# Designing a minibinder against a Streptomyces oxidase family protein

The target is a pyridoxamine 5'-phosphate oxidase family protein from Streptomyces.

Target sequence: MPENHANWGAFVAAEPELAQTVEARFGAFTHHTLATLRRDGSPRTTGLEVRFVNGELWLGMMPASRKALDLRRDPRFSLQANPGPGTEMGGGDVRVGGRAGEGDDPGVKAAYGEEVEPPEPFHLFHT

Starting minibinder: MKEWLVYLIKEIDGIPFSQAIDSFYLESDEEALAKLERSLDRYFSENPELDPSDYDISLMSEDGDEFSYSLKDLSSGKSFFLAAVNLDNN

Structure prediction before any mutation:
Amino acid sequence: MPENHANWGAFVAAEPELAQTVEARFGAFTHHTLATLRRDGSPRTTGLEVRFVNGELWLGMMPASRKALDLRRDPRFSLQANPGPGTEMGGGDVRVGGRAGEGDDPGVKAAYGEEVEPPEPFHLFHT
Amino acid sequence: MKEWLVYLIKEIDGIPFSQAIDSFYLESDEEALAKLERSLDRYFSENPELDPSDYDISLMSEDGDEFSYSLKDLSSGKSFFLAAVNLDNN
């Protein structure tokens, strides 16, 4: 649903009520699922933490992780919010798709590090 | 106990689109592939318009944190995927 927008900020501007729902779902759990593309075009699915910082969505990952290397080669991704515990898979299916670029803004990195406390070192990708 | 989520993954406009369709719990990853295979069987049972014999079904990943099958449509050559992912190991 929150697909086909240039970035999170553009999505918020176009669909503000839906964006609130999406943000709440990503805020409800710590870990979510990212699909990136392998060199042969097949998907790689992994867990990660994400954060909304200054109205933008950032993907946190280890610098040399396979998903980070995938994104540097091909920025296309799909992010699926953790659906919650148990067998209820139909309760609020939320995903964000698009392209991610690696970010190095020190202020964003500091804010992310304070809120998430990720293992060091870590990298952020802006969506 | 660790929760594993099963994702249906297909390409839409060059972007991998994923949808959580099942989950299961394991104390270790020893049985994760067998559980994914049960989720695949359930998927076909719940989608009777799909015939498993129309697909080349191959295991493509069994990396500790992800197990996945490729389902290649024999007539079109296009694939979709079912992947089991453990969210606690990232």

Every structure and outcome here is a model's prediction, and none has been checked by experiment.

## 1. Pro16 to Lys

Is the Pro16 to Lys variant predicted to bind better, worse or the same as the starting design? About the same.

On the binder's second strand, Pro16 nestles against target Ala35, Leu37, Phe77 and Ser78, with a backbone hydrogen bond to Ser78. With lysine the binder docks differently, touching target Gly97 and bonding to it backbone to backbone. The new contacts may offset the lost ones. The starting sequence remains the working design.

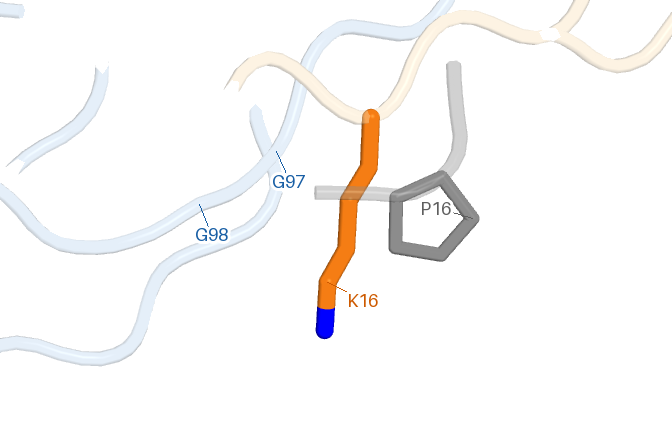
Pro16 to Lys near target Gly97 and Gly98, with the old binder laid onto the new pose; the old side chain is gray, the new one orange and the target's residues blue. Throughout, dashed lines are the polar contacts of just the one model drawn; the text goes by what most predictions agree on, which may be fewer bonds.

## 2. Val85 to Leu

Should we expect tighter or looser binding after Val85 to Leu? Looser.

Val85, on the binder's fifth strand, rests against target Thr45 and Thr46. The leucine variant has no reliable docked structure, so we can only guess that the longer side chain is hard to fit there. Valine stays.

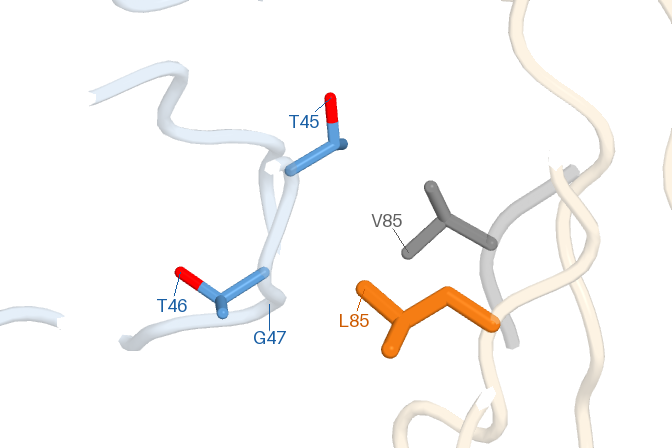
Val85 to Leu, with target Thr45, Thr46 and Gly47.

## 3. Ile9 to Pro

If Ile9 to Pro were the only change, would predicted binding stay the same? No, it would decrease.

Ile9 lies in the first strand and leans on target Pro43. The variant cannot be placed with confidence. Proline lacks the backbone NH used in strand pairing, so it may disturb the binder's own sheet as well as this contact. The mutation is dropped.

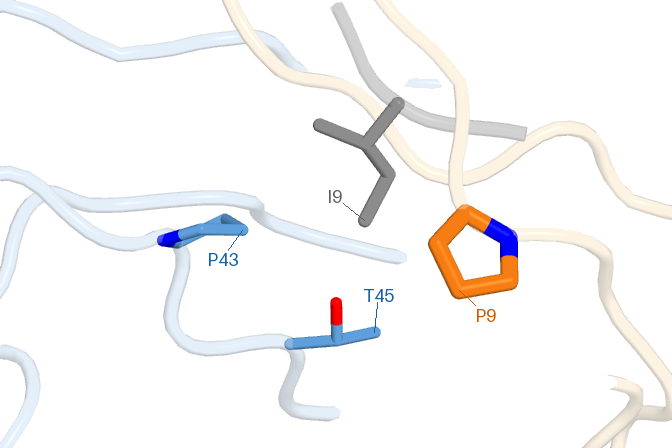
Ile9 to Pro beside target Pro43 and Thr45.

## 4. Ile9 to Ala, Pro16 to His and Leu87 to Val

What is the expected effect of combining Ile9 to Ala, Pro16 to His and Leu87 to Val? Little or no change in binding.

The mutations shrink the side chain facing target Pro43, replace the proline beside target Ala35 and Leu37, and shorten a loop residue that only grazes the target. The variant's pose is uncertain, so contacts cannot explain the tie. None of the three is kept.

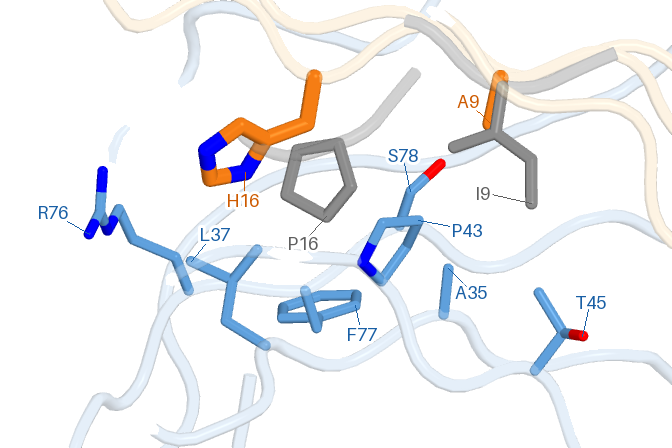
Pro16 to His and Ile9 to Ala laid onto the earlier pose, near target Ala35, Leu37, Pro43 and Ser78.

## 5. Ala20 to Lys

Does Ala20 to Lys make predicted binding better, worse or the same? Much the same.

Ala20, in the second strand, just brushes target Gln80 and Met89. Lysine brushes target Pro83 and Gly84 instead, and binder Ser23 loses touch with Met89. The added charge finds no partner, which may be why it gains nothing. The working design is unchanged.

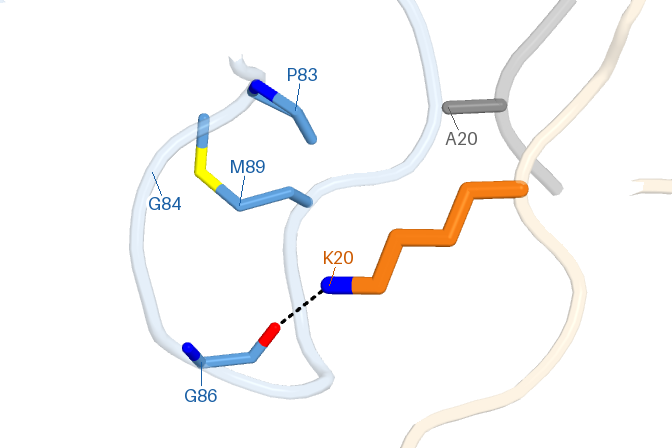
Ala20 to Lys, with target Pro83, Gly84, Gly86 and Met89.

## 6. Leu87 to Tyr

Tighter or looser in the model after Leu87 to Tyr? Looser.

From its loop, Leu87 makes glancing contact with target His31, His32, Thr33, Gly47 and Asn82. Tyrosine might be too bulky among these neighbors, though there is no dependable pose to confirm it. Leucine stays.

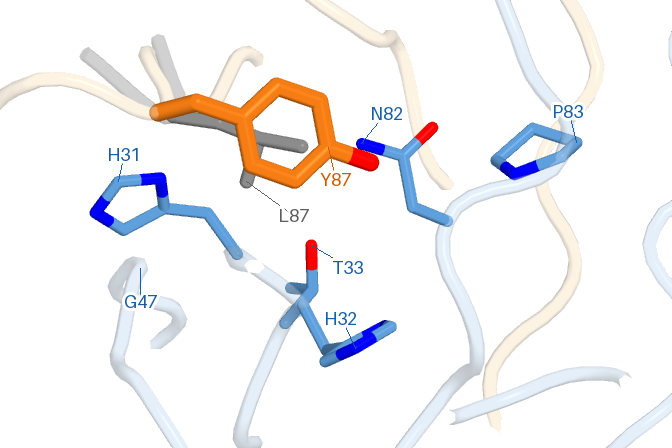
Leu87 to Tyr among target His31, His32, Thr33, Gly47 and Asn82.

## 7. Tyr25 to Asn

With Tyr25 to Asn alone, would predicted binding hold steady? Yes, roughly.

Tyr25, in the second strand, skims target Pro85 and Gly86. Asparagine makes no lasting contact, and binder Ser23 again leaves target Met89. These loop contacts seem to contribute little, but removing them brings no benefit, so tyrosine remains.

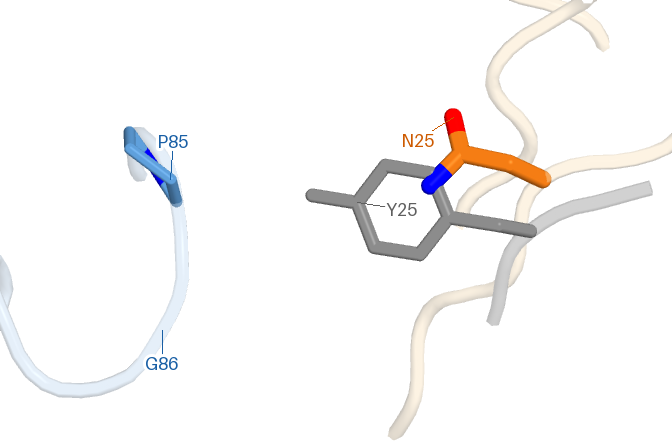
Tyr25 to Asn next to target Pro85 and Gly86.

## 8. Tyr7 to Phe, Pro16 to Leu and Phe81 to Met

What should Tyr7 to Phe, Pro16 to Leu and Phe81 to Met do together? They are expected to diminish binding.

Tyr7 hydrogen-bonds to target Thr33 and lies against Thr33 and Gln80; phenylalanine lacks its hydroxyl. Leucine removes the proline ring beside target Ala35 and Leu37, and methionine replaces the aromatic ring on target Ser42 and Pro43. The variant has no trustworthy pose, and the loss cannot be pinned on one mutation. All are discarded.

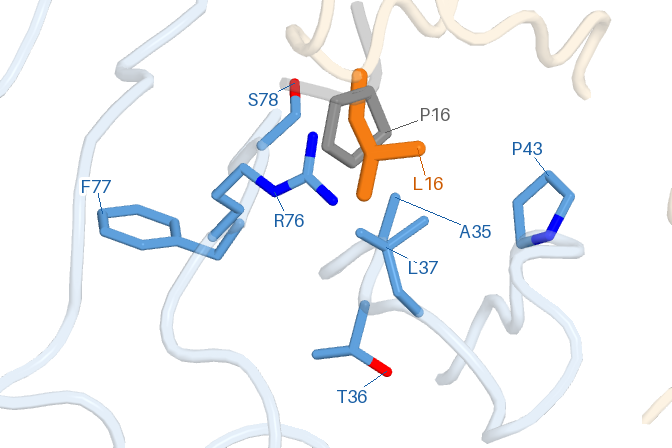
Pro16 to Leu, with target Ala35, Leu37, Phe77 and Ser78.

## 9. Phe81 to Trp

Is the Phe81 to Trp variant predicted to be better, worse or the same as the working design? Better.

On the fifth strand, tryptophan covers the same target residues as phenylalanine, Ser42 and Pro43. Aromatic rings stack well against proline, and the broader ring plausibly does so more fully. The second strand also adjusts: binder Ile15 reaches target Gly98, and binder Phe17 trades target Arg95 for Gly97. Trp81 joins the working design.

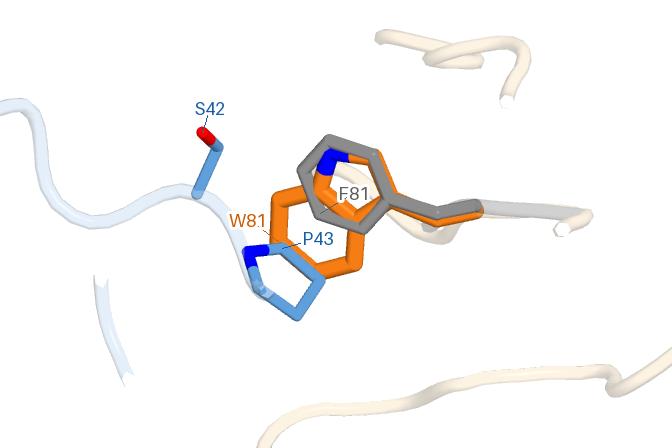
Phe81 to Trp against target Ser42 and Pro43.

## 10. Pro16 to Asp

Is binding modelled as tighter or looser after Pro16 to Asp? Looser.

The pose changes, and as with lysine, residue 16 ends up against target Gly97 with a backbone-to-backbone hydrogen bond. It gives up target Ala35, Leu37 and Phe77 and the bond to Ser78. The contacts do not reveal why lysine broke even and aspartate does not, though the working design now differs too. Proline stays.

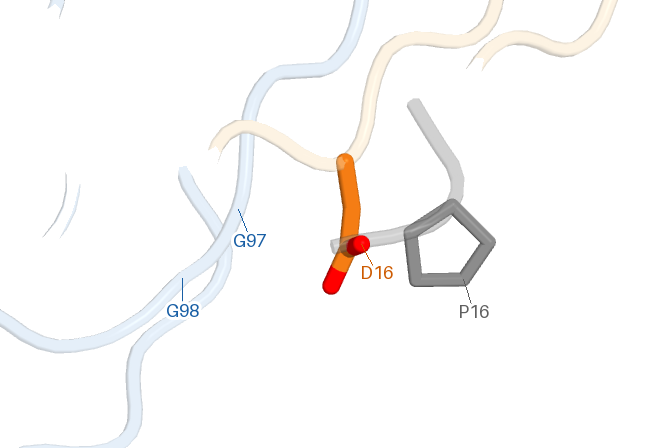
Pro16 to Asp near target Gly97 and Gly98, with the old binder laid onto the new pose.

## 11. Tyr7 to His

If Tyr7 to His were the only difference, would predicted binding remain the same? No, it would increase.

In the first strand, histidine keeps tyrosine's contact and hydrogen bond with target Thr33, and turns the contact with target Gln80 into another hydrogen bond. A compact ring that can donate and accept such bonds seems to suit this polar patch. Binder Ala20 also gains a backbone bond to Gln80, and binder Met60 meets target Arg38. His7 is carried forward.

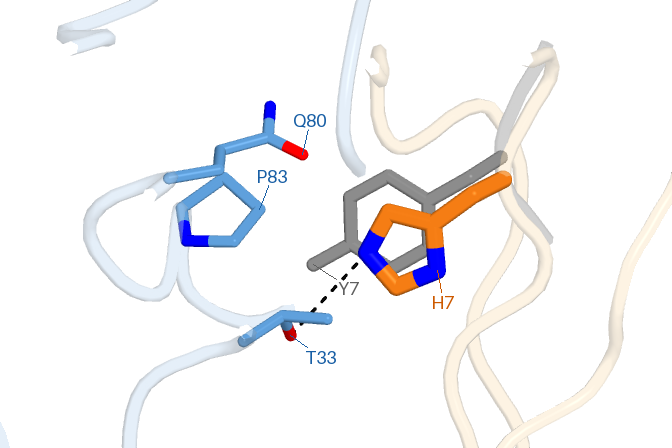
Tyr7 to His, with target Thr33, Gln80 and Pro83.

## 12. Pro16 to Val

What effect is Pro16 to Val expected to have? It should diminish binding sharply.

Pro16 sits against target Ala35, Leu37 and Phe77, and the valine variant has no convincing pose. Valine is also small and nonpolar, so those traits alone are evidently not enough. Proline's ring shape or backbone constraint may matter, although that leaves the earlier ties with lysine and histidine unexplained. The mutation is dropped.

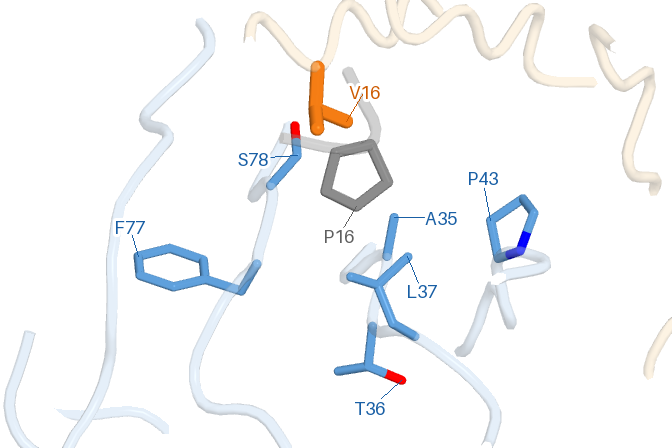
Pro16 to Val laid onto the earlier pose, near target Ala35, Leu37, Phe77 and Ser78.

## 13. Glu3 to Gln, Phe17 to Val and Ala20 to Pro

Together, do Glu3 to Gln, Phe17 to Val and Ala20 to Pro make predicted binding better, worse or the same? Better.

Gln3 keeps glutamate's hydrogen bond to target Asn82 without the charge. Val17 rests on target Arg95, whereas phenylalanine lay on Gly97. Pro20 presses against target Gln80, giving up alanine's backbone bond there and its contact with target Pro83.

Nearby, binder His7 moves off target Thr33 to touch and hydrogen-bond with Thr45, while binder Leu5 settles against Thr33. The gain may come from this reseating of the first two strands, but no single mutation can claim it. All three enter the working design.

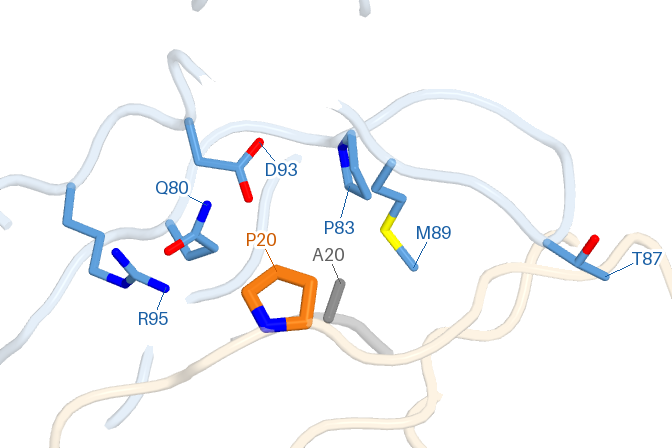
Ala20 to Pro, with target Gln80, Pro83, Met89 and Arg95.

## 14. Ser18 to Tyr, Phe24 to Glu and Glu62 to Tyr

Do Ser18 to Tyr, Phe24 to Glu and Glu62 to Tyr tighten or loosen predicted binding? They loosen it greatly.

Ser18 touches target Gln80 and makes a backbone bond to Arg95. Tyrosine keeps both, adds contact with target Thr33, Ala35 and Ser78, and bonds to the backbones of Thr33, Ser78 and Gln80. Residue 24 has no stable target contact in either form.

Glu62, on the third strand, forms salt bridges with target Arg38, Arg44 and Arg66. Tyrosine still touches Arg38 and Arg66 and hydrogen-bonds to Arg38, but cannot balance their charge. Binder Leu5, Ile15 and Ser23 also lose contacts. The missing salt bridges are a likely cause, though the mutations are not tested separately. None is kept.

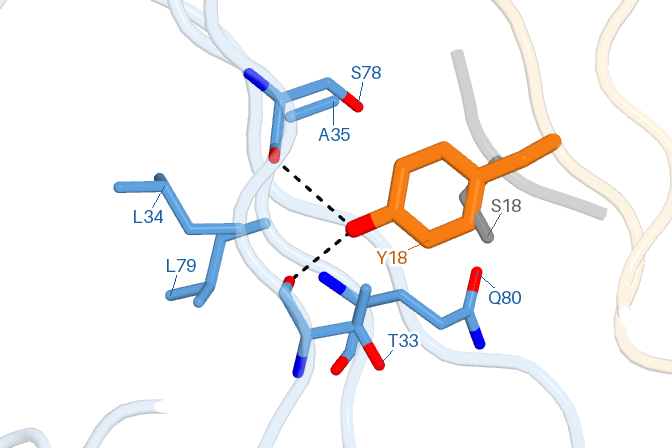
Ser18 to Tyr among target Thr33, Ala35, Ser78 and Gln80.

## 15. Ile9 to Asn

Would Ile9 to Asn alone leave predicted binding unchanged? No, it would decrease.

Asparagine still touches target Pro43 and adds a hydrogen bond to target Thr45. However, binder His7 loses its own bond to Thr45 and returns to target Thr33 and Gln80. Binder Leu5 leaves Thr33, and binder Ile15 leaves target Arg76. The new bond appears to come at its neighbors' expense, so isoleucine stays.

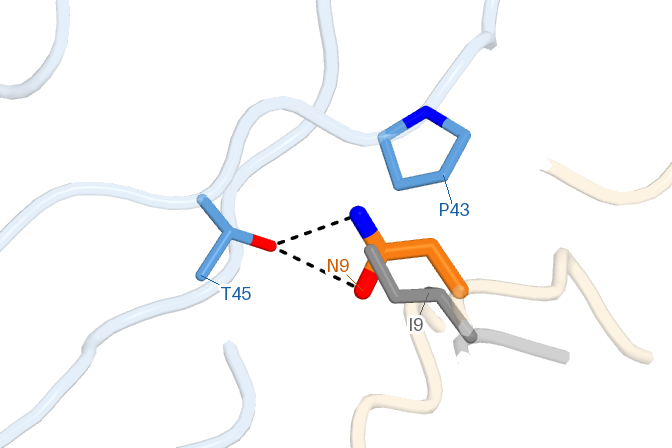
Ile9 to Asn beside target Pro43 and Thr45.

## 16. Val85 to Ser

What is the expected effect of Val85 to Ser on binding? Essentially none.

Serine loses valine's contact with target Thr46 but stays against Thr45 and hydrogen-bonds to it. Binder Ile9 now reaches Thr45 too. Taken with the leucine result, this suggests that size matters more here than polarity. The working design keeps valine.

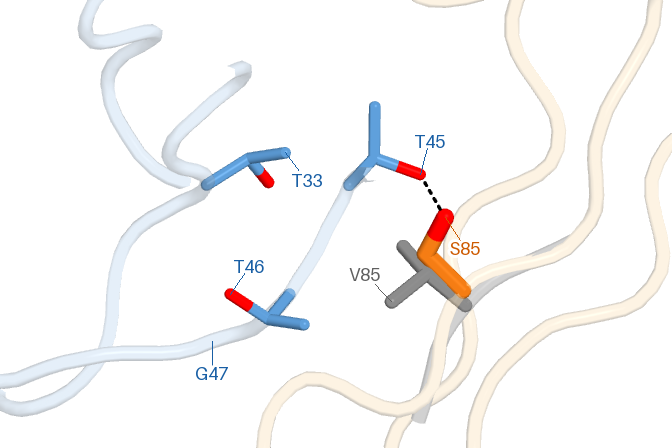
Val85 to Ser, with target Thr33, Thr45, Thr46 and Gly47.

## 17. Gln19 to Asp

Is the Gln19 to Asp variant predicted to bind better, worse or the same? About the same.

Gln19, in the second strand, hardly reaches target Arg95. Aspartate forms a salt bridge with it, and binder Pro16 picks up target Thr36. A lone salt bridge may only repay the cost of pulling water away from both charges. The mutation is not adopted.

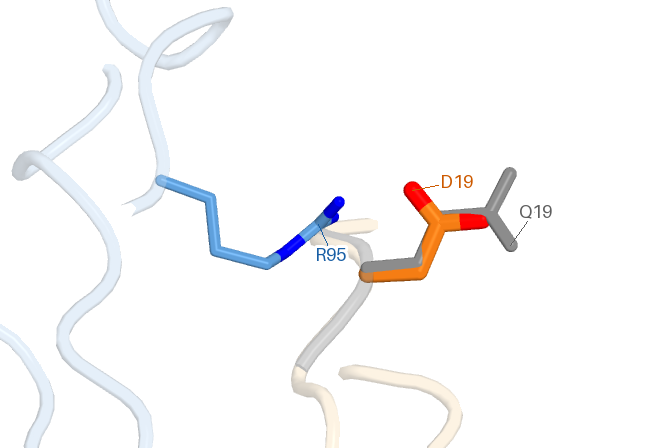
Gln19 to Asp next to target Arg95.

## What this target wants from a binder

The best design is the one from trial 13, carrying Glu3 to Gln, Tyr7 to His, Phe17 to Val, Ala20 to Pro and Phe81 to Trp. It is predicted to bind far better than the start, with a confidently modelled interface.

Final sequence: MKQWLVHLIKEIDGIPVSQPIDSFYLESDEEALAKLERSLDRYFSENPELDPSDYDISLMSEDGDEFSYSLKDLSSGKSFWLAAVNLDNN

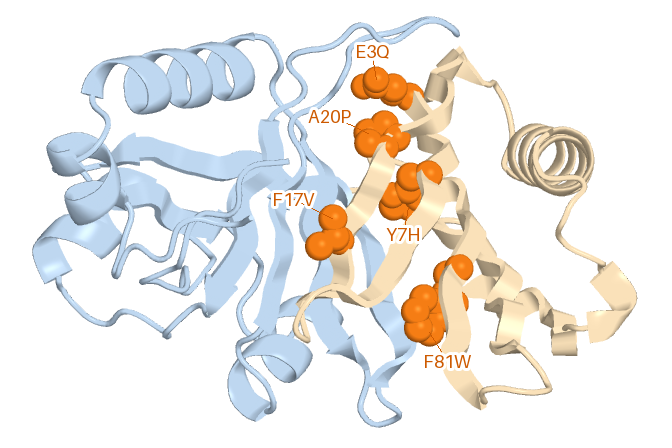
The final complex, with the target pale blue, the binder pale orange and the side chains that differ from the start as orange spheres.

The predictions favor a large aromatic, tryptophan, at binder position 81 over target Ser42 and Pro43, with isoleucine at 9 also against Pro43. They favor histidine at 7, hydrogen-bonding within the target's polar Thr33, Thr45 and Gln80 patch, and a small residue at 85 by Thr45. Gln3, Val17 and Pro20 are supported as a set.

On the binder's second strand, they favor proline at 16 against target Ala35 and Leu37, with backbone bonds from binder Gly14, Pro16 and Ser18 to target Arg76, Ser78 and Arg95. The modelled complex also pairs acidic binder Glu62, Asp63 and Glu66 with the target's Arg38, Arg44 and Arg66 cluster, an arrangement probably worth preserving.

The predictions argue against valine or aspartate at 16, proline or asparagine at 9, leucine at 85 and tyrosine at 87. They give no reason to chase every new bond: those added at 9, 19 and 85 bring no expected gain in binding.